Target, the KH type-2 domain of small ribosomal subunit protein uS3 from Desulfovibrio desulfuricans: IRAFVKKLLYHAGLSKIEIERAGGKVRLILSTARPGIVIGRKGVEIEKLRNDLRQKFGREFSLEVNEIR

Starting antibody Fv: VH: QVQLVQSGAEVKKPGASVKVSCKASGYTFTDYFTHWVRQAPGQGLEWMGYILSKVVLIKYNEKFRGKATMTSDTSASTAYMELSSLRSDDTAVYYCARSPDVEHGFDYWGQGTTVTVSS VL: DIVMTQSPSTLSASVGDRVTITCKASQDIKKGLAWYQQKPGKAPKLLISDATKLQSGVPSRFSGSGSGTEFTLTISSLQPDDFATYFCQQYEREPWTFGQGTKLEIK

In silico complex, binder last:
Amino acid sequence: IRAFVKKLLYHAGLSKIEIERAGGKVRLILSTARPGIVIGRKGVEIEKLRNDLRQKFGREFSLEVNEIR
Amino acid sequence: QVQLVQSGAEVKKPGASVKVSCKASGYTFTDYFTHWVRQAPGQGLEWMGYILSKVVLIKYNEKFRGKATMTSDTSASTAYMELSSLRSDDTAVYYCARSPDVEHGFDYWGQGTTVTVSS
Amino acid sequence: DIVMTQSPSTLSASVGDRVTITCKASQDIKKGLAWYQQKPGKAPKLLISDATKLQSGVPSRFSGSGSGTEFTLTISSLQPDDFATYFCQQYEREPWTFGQGTKLEIK
Repeated sequence: IRAFVKKLLYHAGLSKIEIERAGGKVRLILSTARPGIVIGRKGVEIEKLRNDLRQKFGREFSLEVNEIR
Repeated sequence: QVQLVQSGAEVKKPGASVKVSCKASGYTFTDYFTHWVRQAPGQGLEWMGYILSKVVLIKYNEKFRGKATMTSDTSASTAYMELSSLRSDDTAVYYCARSPDVEHGFDYWGQGTTVTVSS
Repeated sequence: DIVMTQSPSTLSASVGDRVTITCKASQDIKKGLAWYQQKPGKAPKLLISDATKLQSGVPSRFSGSGSGTEFTLTISSLQPDDFATYFCQQYEREPWTFGQGTKLEIK
């Protein structure tokens, strides 16, 4: 999961990827200098990421995007 | 007609939980961020976090992480916020509100849900 | 966290007056600021986004200005419906934060 997300979002300026697993649920925490670019207007860009993750790994992720400076 | 309708007032004892609902109508729920904001008696407004249901994107104000849990039911166009381990200082009016983008003002608000925590 | 400081805390004015409310940010927030109106027992209503952009359906007597750390809300000719509490809010840096409010009262 980590390697795929890192490759996919290299162009989006990701600095850090954290993966949390609890009770069969997976939360993906993305740290970036540019949250607005990762998310996009009306969440269009983050939706593309979710779709790619679902297609690659066959599961739903909850997502969080954090700003770093 | 964009509208956000929240669940009714709650009176709880310390240590209990409460789940507030926010039902959206008049717009595509999955295209908008739903925020939660609290207003304690005689106090200002505090942003608690947002959810974007199209991708289960959730962001908490760290002050409320662990206290608040945000979820949604996309098929019902409804956002939820659960407050756990209630204390008297959780007494407030809780609003849901929407925004078109993560960095934008909140253009429509629910009517608010009063949660009163008293022993 | 970015602290938003409003002034004055309370403002008394008459119908027809021009009033100005100020909001100062503790850090540069560019134009990432909204203004809200709140009446007792009601939810806030968005007046202005991005410091200057008037929301649809908001009367043109409301206007916003500023960028960086200092912002103003101006009501050019006060109407009876305008007596309320006004809040600013920043959304440039998480967590989003609100000013403490300015209560606009009838003189």

The site comprised a target strand running from Ser62 to Glu67, helical residues including Ile39, Ile46, Glu47 and Arg50, and the loop carrying Arg41, Lys42 and Gly43. In the starting complex, CDR-H2 paired with the backbone of target Leu63 and lay against the helical residues, CDR-H3 met the loop, and CDR-L3 approached target Arg69.

Below, antibody residues are labelled heavy or light and numbered sequentially along each chain; unlabelled residues belong to the target. Each variant was compared with the reference, the best design up to that point. All structures, and all judgements of whether binding rose, fell or held, were computed rather than measured.

Incorporating heavy I58P+D101E was predicted to reduce affinity sharply. Heavy Ile58 had formed a backbone hydrogen bond with Leu63, while heavy Asp101 had made a salt bridge to Arg41 and bonded to the Lys42 backbone. The variant could not be placed reliably on the target. Proline lacks an amide hydrogen and may have disrupted the strand pairing, but its effect was not separated from that of lengthening the acidic side chain.

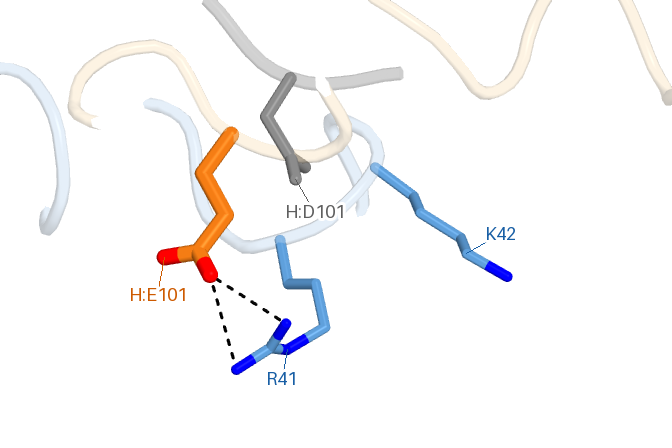
Heavy D101E beside Arg41 and Lys42, with the old side chain in gray, the new one in orange and target residues in blue. Dashes in these pictures mark polar contacts in a single prediction; only those that persist from model to model count as bonds in the text.

Introduced into the reference, heavy L52E produced a large loss in predicted binding. Heavy Leu52 in CDR-H2 had only grazed Gly43 and Ile46, yet its replacement left no well-defined binding mode. Such light contacts did not explain the size of the loss, although a carboxylate may have been costly to bury in these nonpolar surroundings.

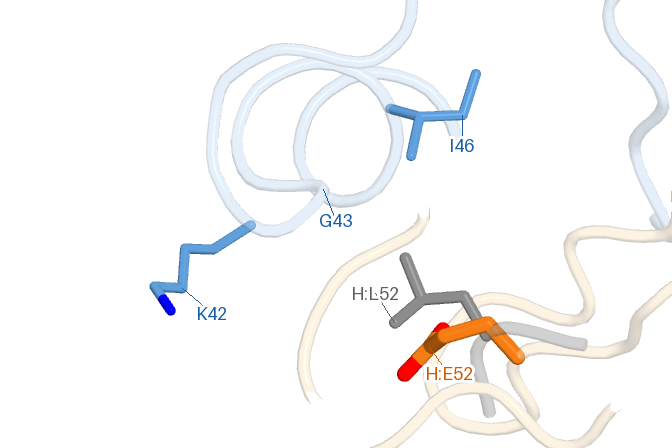
Heavy L52E with target Lys42, Gly43 and Ile46.

In the presence of heavy Y50D+L57D, modelled binding appeared greatly diminished. Heavy Tyr50 had brushed Ile39, and heavy Leu57 had rested against Ile39, Leu63 and Glu64. The variant gave no dependable complex. Aspartate at heavy position 57 would have put a negative charge against a hydrophobic patch and near Glu64, a plausible penalty, though either substitution could have contributed.

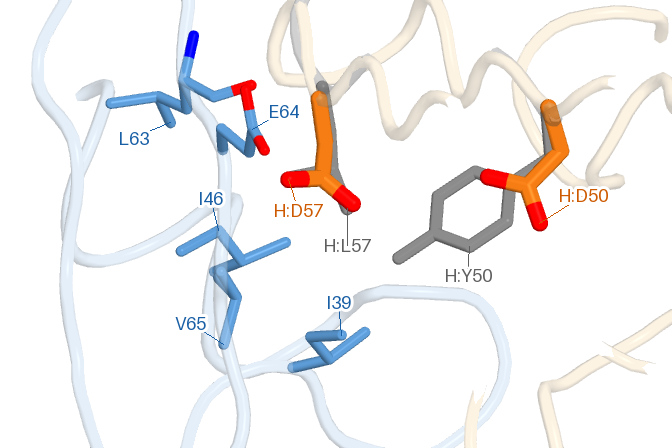
Heavy Y50D+L57D superimposed on the reference pose, with target Ile39, Ile46, Leu63, Glu64 and Val65.

Under light R93S+E94Q, predicted binding was better, and this variant became the reference. Light Arg93 had lain against Arg69, bringing like charges together, whereas light Ser93 hydrogen-bonded to Glu67. Light Glu94 had scarcely reached Val65, whereas light Gln94 made a backbone hydrogen bond to Glu67. Relief of repulsion and the new polar contacts probably helped, but the gain could be assigned only to the pair.

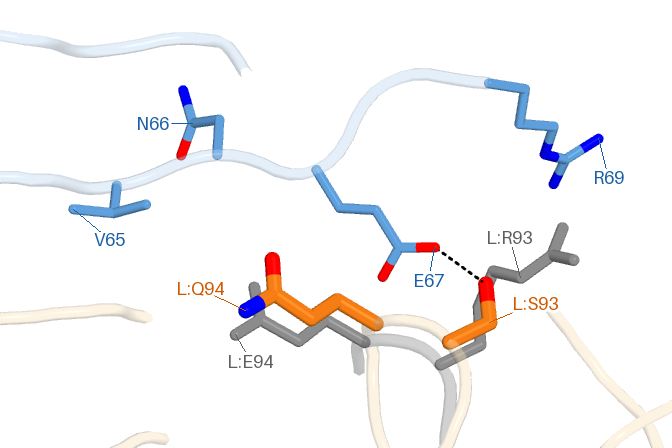
Light R93S+E94Q with target Val65, Asn66, Glu67 and Arg69.

For the heavy D31Q+D101W variant, the computed strength of binding shrank. Heavy Asp31 in CDR-H1 had packed against Lys42, which the glutamine hardly touched. Heavy Trp101 still contacted Arg41, as the aspartate had in this reference, but lacked its hydrogen bond to the Lys42 backbone. Both substitutions removed negative charge beside a basic loop, suggesting that the loop preferred acidic partners.

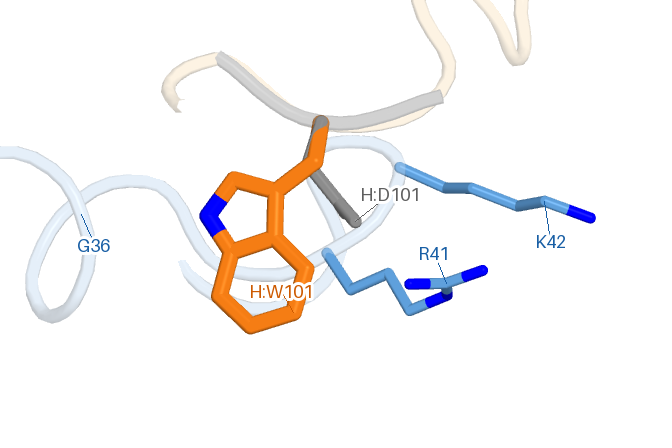
Heavy D101W with target Gly36, Arg41 and Lys42.

The effect of heavy V56N was to raise predicted affinity, and the substitution was carried forward. Like the valine, heavy Asn56 lay against Ser62 and paired with the Leu63 backbone. The differences arose elsewhere: heavy Leu57 reached Val65, and heavy Pro100 formed a backbone hydrogen bond with Lys42. The local contacts did not explain the gain, although asparagine may have better suited the conformation of CDR-H2.

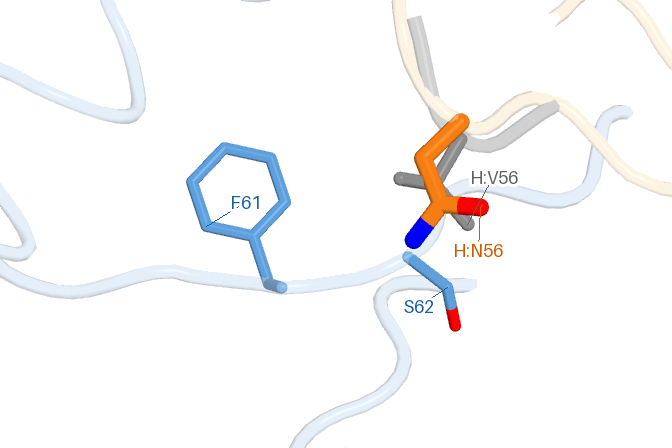
Heavy V56N with target Phe61 and Ser62.

Incorporating heavy V55A was predicted to boost affinity, and the reference was updated to include it. Heavy Val55 had contacted Glu47, Arg50 and Leu63; the alanine sat against Ile46 and Glu47. Heavy Leu57 exchanged Val65 for Ile46, heavy Lys59 stopped packing against Glu64, and heavy Pro100 lost its backbone bond to Lys42. The smaller side chain may have let CDR-H2 settle more comfortably against the helix, outweighing those losses.

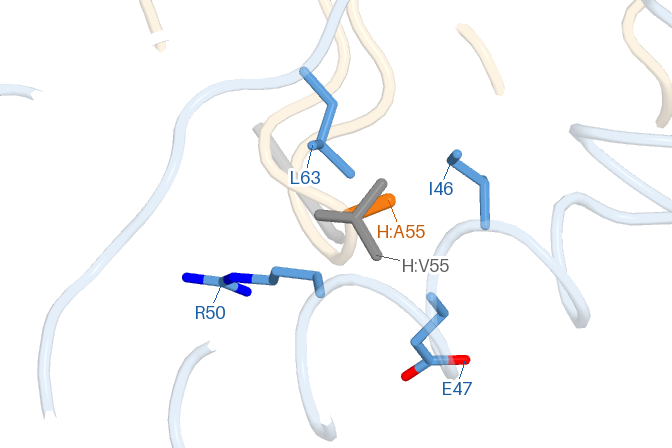
Heavy V55A with target Ile46, Glu47, Arg50 and Leu63.

Introduced into the reference, heavy P100V produced a large loss in computed binding. Heavy Pro100 had only skimmed Lys42, whereas the valine packed against Arg41 and Lys42 and bonded to the latter backbone to backbone. Heavy Lys54 also gained contact with Gly43, and heavy Leu57 with Val65, but heavy Asp101 lost its hydrogen bond to Lys42. Proline may have held CDR-H3 in a shape that positioned the aspartate, a role the added contacts could not replace.

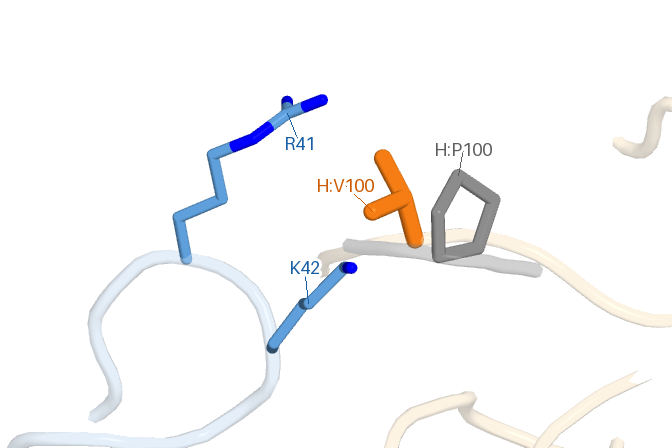
Heavy P100V with target Arg41 and Lys42.

In the presence of heavy G105A, modelled binding appeared essentially unaffected, and the reference was retained. Neither residue at this CDR-H3 position made lasting contact with the target, consistent with an added methyl group being tolerated away from the interface.

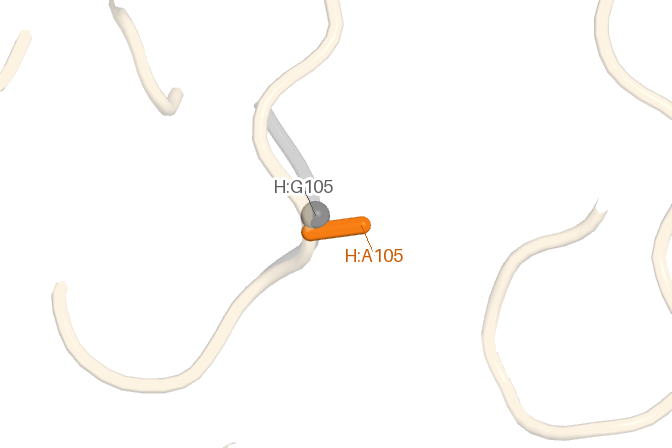
Heavy G105A, with no target residue near enough to be drawn.

Under heavy N56Y, predicted binding was worse. In the current reference, heavy Asn56 contacted Arg50 and Ser62 and hydrogen-bonded to the Phe61 backbone. Tyrosine kept the Leu63 pairing and lay against Arg50, Glu60 and Phe61, but gave up the Ser62 contact and the Phe61 hydrogen bond. Aromatic bulk was apparently a poor exchange for a compact polar group at the strand edge.

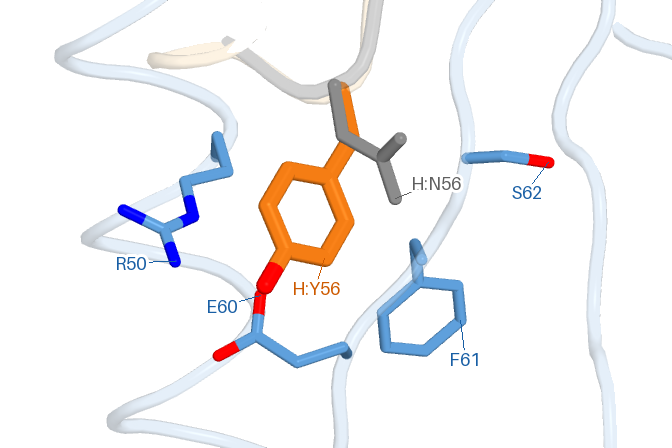
Heavy N56Y with target Arg50, Glu60, Phe61 and Ser62.

For the heavy L57Y variant, the expected strength of binding fell steeply. Heavy Leu57 had nestled among Ile39, Ile46, Leu63 and Glu64. Tyrosine lost Ile39 but reached Val65 and hydrogen-bonded to its backbone. Heavy Phe33 gained contact with Lys42 and heavy Leu52 with Gly43, while the backbone bond to Arg50 passed from heavy Lys54 to heavy Ala55. Heavy Asn56 lost its hydrogen bonds to Phe61 and Leu63, suggesting that the larger ring had levered CDR-H2 away from its strand pairing.

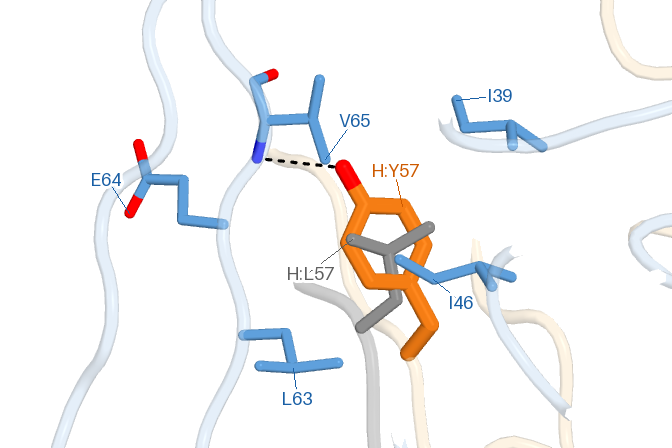
Heavy L57Y with target Ile39, Ile46, Leu63, Glu64 and Val65.

The effect of heavy K54Y+N56E was to lower predicted affinity drastically. Heavy Lys54 had formed a salt bridge with Glu47 and hydrogen bonds with Lys42 and Arg50, while heavy Asn56 had bonded to Phe61 and Leu63. No trustworthy arrangement emerged for the variant. Loss of the charge pair was a likely contributor, but the simultaneous replacement of the asparagine prevented a firm assignment.

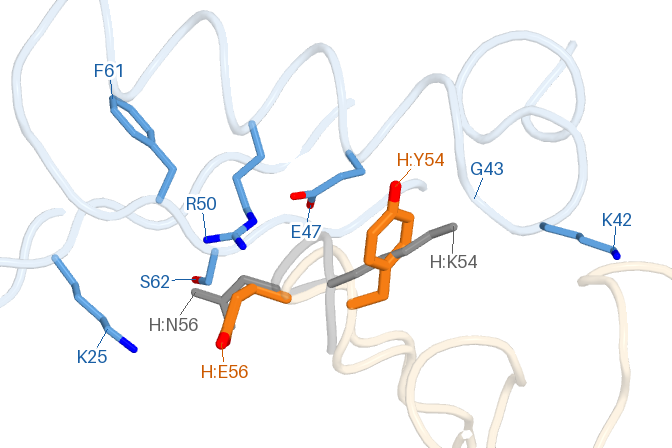
Heavy K54Y+N56E with target residues including Lys42, Glu47, Arg50, Phe61 and Ser62.

Incorporating heavy A55V+N56G was predicted to reduce affinity greatly. Heavy Val55 added Arg50 to the alanine's contacts with Ile46 and Glu47, while heavy Leu57 lost Ile46. Heavy Gly56 retained only the Leu63 backbone bond, giving up Arg50, Phe61 and Ser62. The result agreed with the earlier preference for alanine over valine, although the share due to glycine was not isolated.

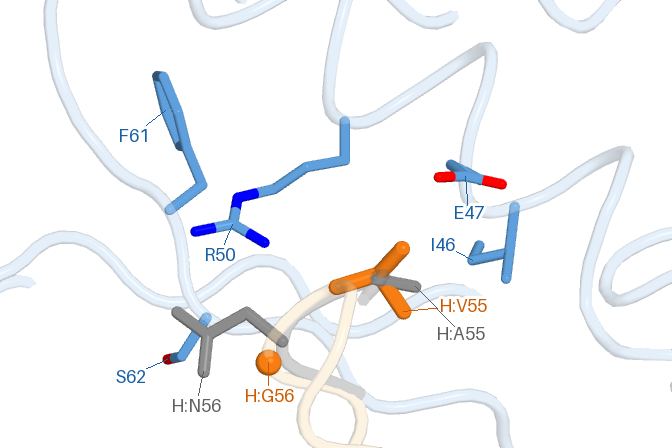
Heavy A55V+N56G with target Ile46, Glu47, Arg50, Phe61 and Ser62.

Introduced into the reference, the reversion heavy N56V produced a loss in predicted binding. Valine preserved the contacts with Arg50 and Ser62 and the Leu63 pairing, but its side chain could not hydrogen-bond to Phe61. Asparagine was thus preferred with either valine or alanine at heavy position 55, and in the alanine background its bond to Phe61 offered a plausible reason.

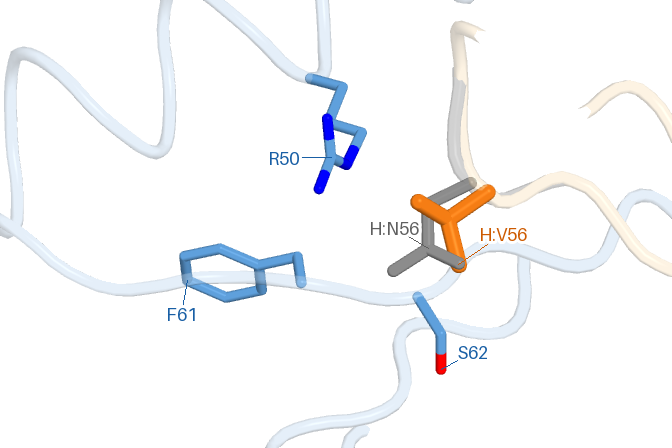
Heavy N56V with target Arg50, Phe61 and Ser62.

In the presence of heavy I58M, computed binding appeared about the same, and the substitution was not adopted. Methionine maintained the isoleucine's backbone bond to Leu63, and heavy Lys59 regained its packing against Glu64 without evident benefit. This position seemed to act mainly through its backbone.

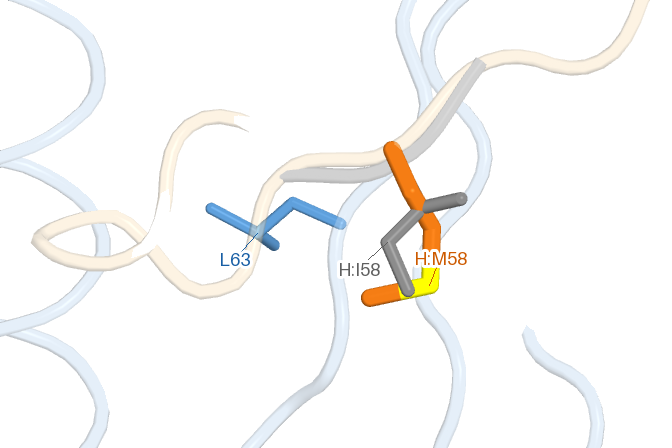
Heavy I58M with target Leu63.

The best design overall combined heavy V55A+V56N with light R93S+E94Q. It was predicted to bind far better than the starting Fv, and its interface was modelled with confidence.

Final sequence: VH: QVQLVQSGAEVKKPGASVKVSCKASGYTFTDYFTHWVRQAPGQGLEWMGYILSKANLIKYNEKFRGKATMTSDTSASTAYMELSSLRSDDTAVYYCARSPDVEHGFDYWGQGTTVTVSS VL: DIVMTQSPSTLSASVGDRVTITCKASQDIKKGLAWYQQKPGKAPKLLISDATKLQSGVPSRFSGSGSGTEFTLTISSLQPDDFATYFCQQYESQPWTFGQGTKLEIK

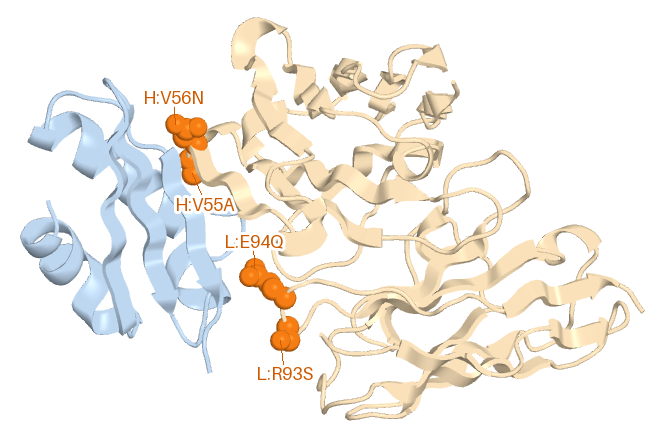
The whole final complex, with the target in pale blue, the antibody in pale orange and side chains differing from the start as orange spheres.

Taken together, the predictions favored a binder built around CDR-H2, with the backbones of heavy positions 56 and 58 paired to Leu63. The preferred side chains were a lysine at heavy 54 opposite Glu47, a small alanine at heavy 55 against the helix, a compact polar asparagine at heavy 56, and a leucine at heavy 57 in the patch formed by Ile39, Ile46 and Leu63. Heavy 58 accepted isoleucine or methionine. Heavy Phe33 and heavy Val102 also covered Ile39, and heavy Lys59 and heavy Arg65 formed salt bridges with Glu64, although these residues were never varied.

Around this core, the models favored heavy Pro100 and an acidic heavy Asp101 facing Arg41 and Lys42, and neutral polar residues at light 93 and 94 near Glu67 and Arg69. They disfavored tyrosine at heavy 56 or 57, valine at heavy 55, 56 or 100, and every variant that added acidic residues to CDR-H2. Proline at heavy 58 and glycine at heavy 56 were also suspect, though tested only in combination. Extra contacts brought no predicted benefit when they came at the expense of the strand pairing or the hydrogen bond from heavy Asp101 to the basic loop.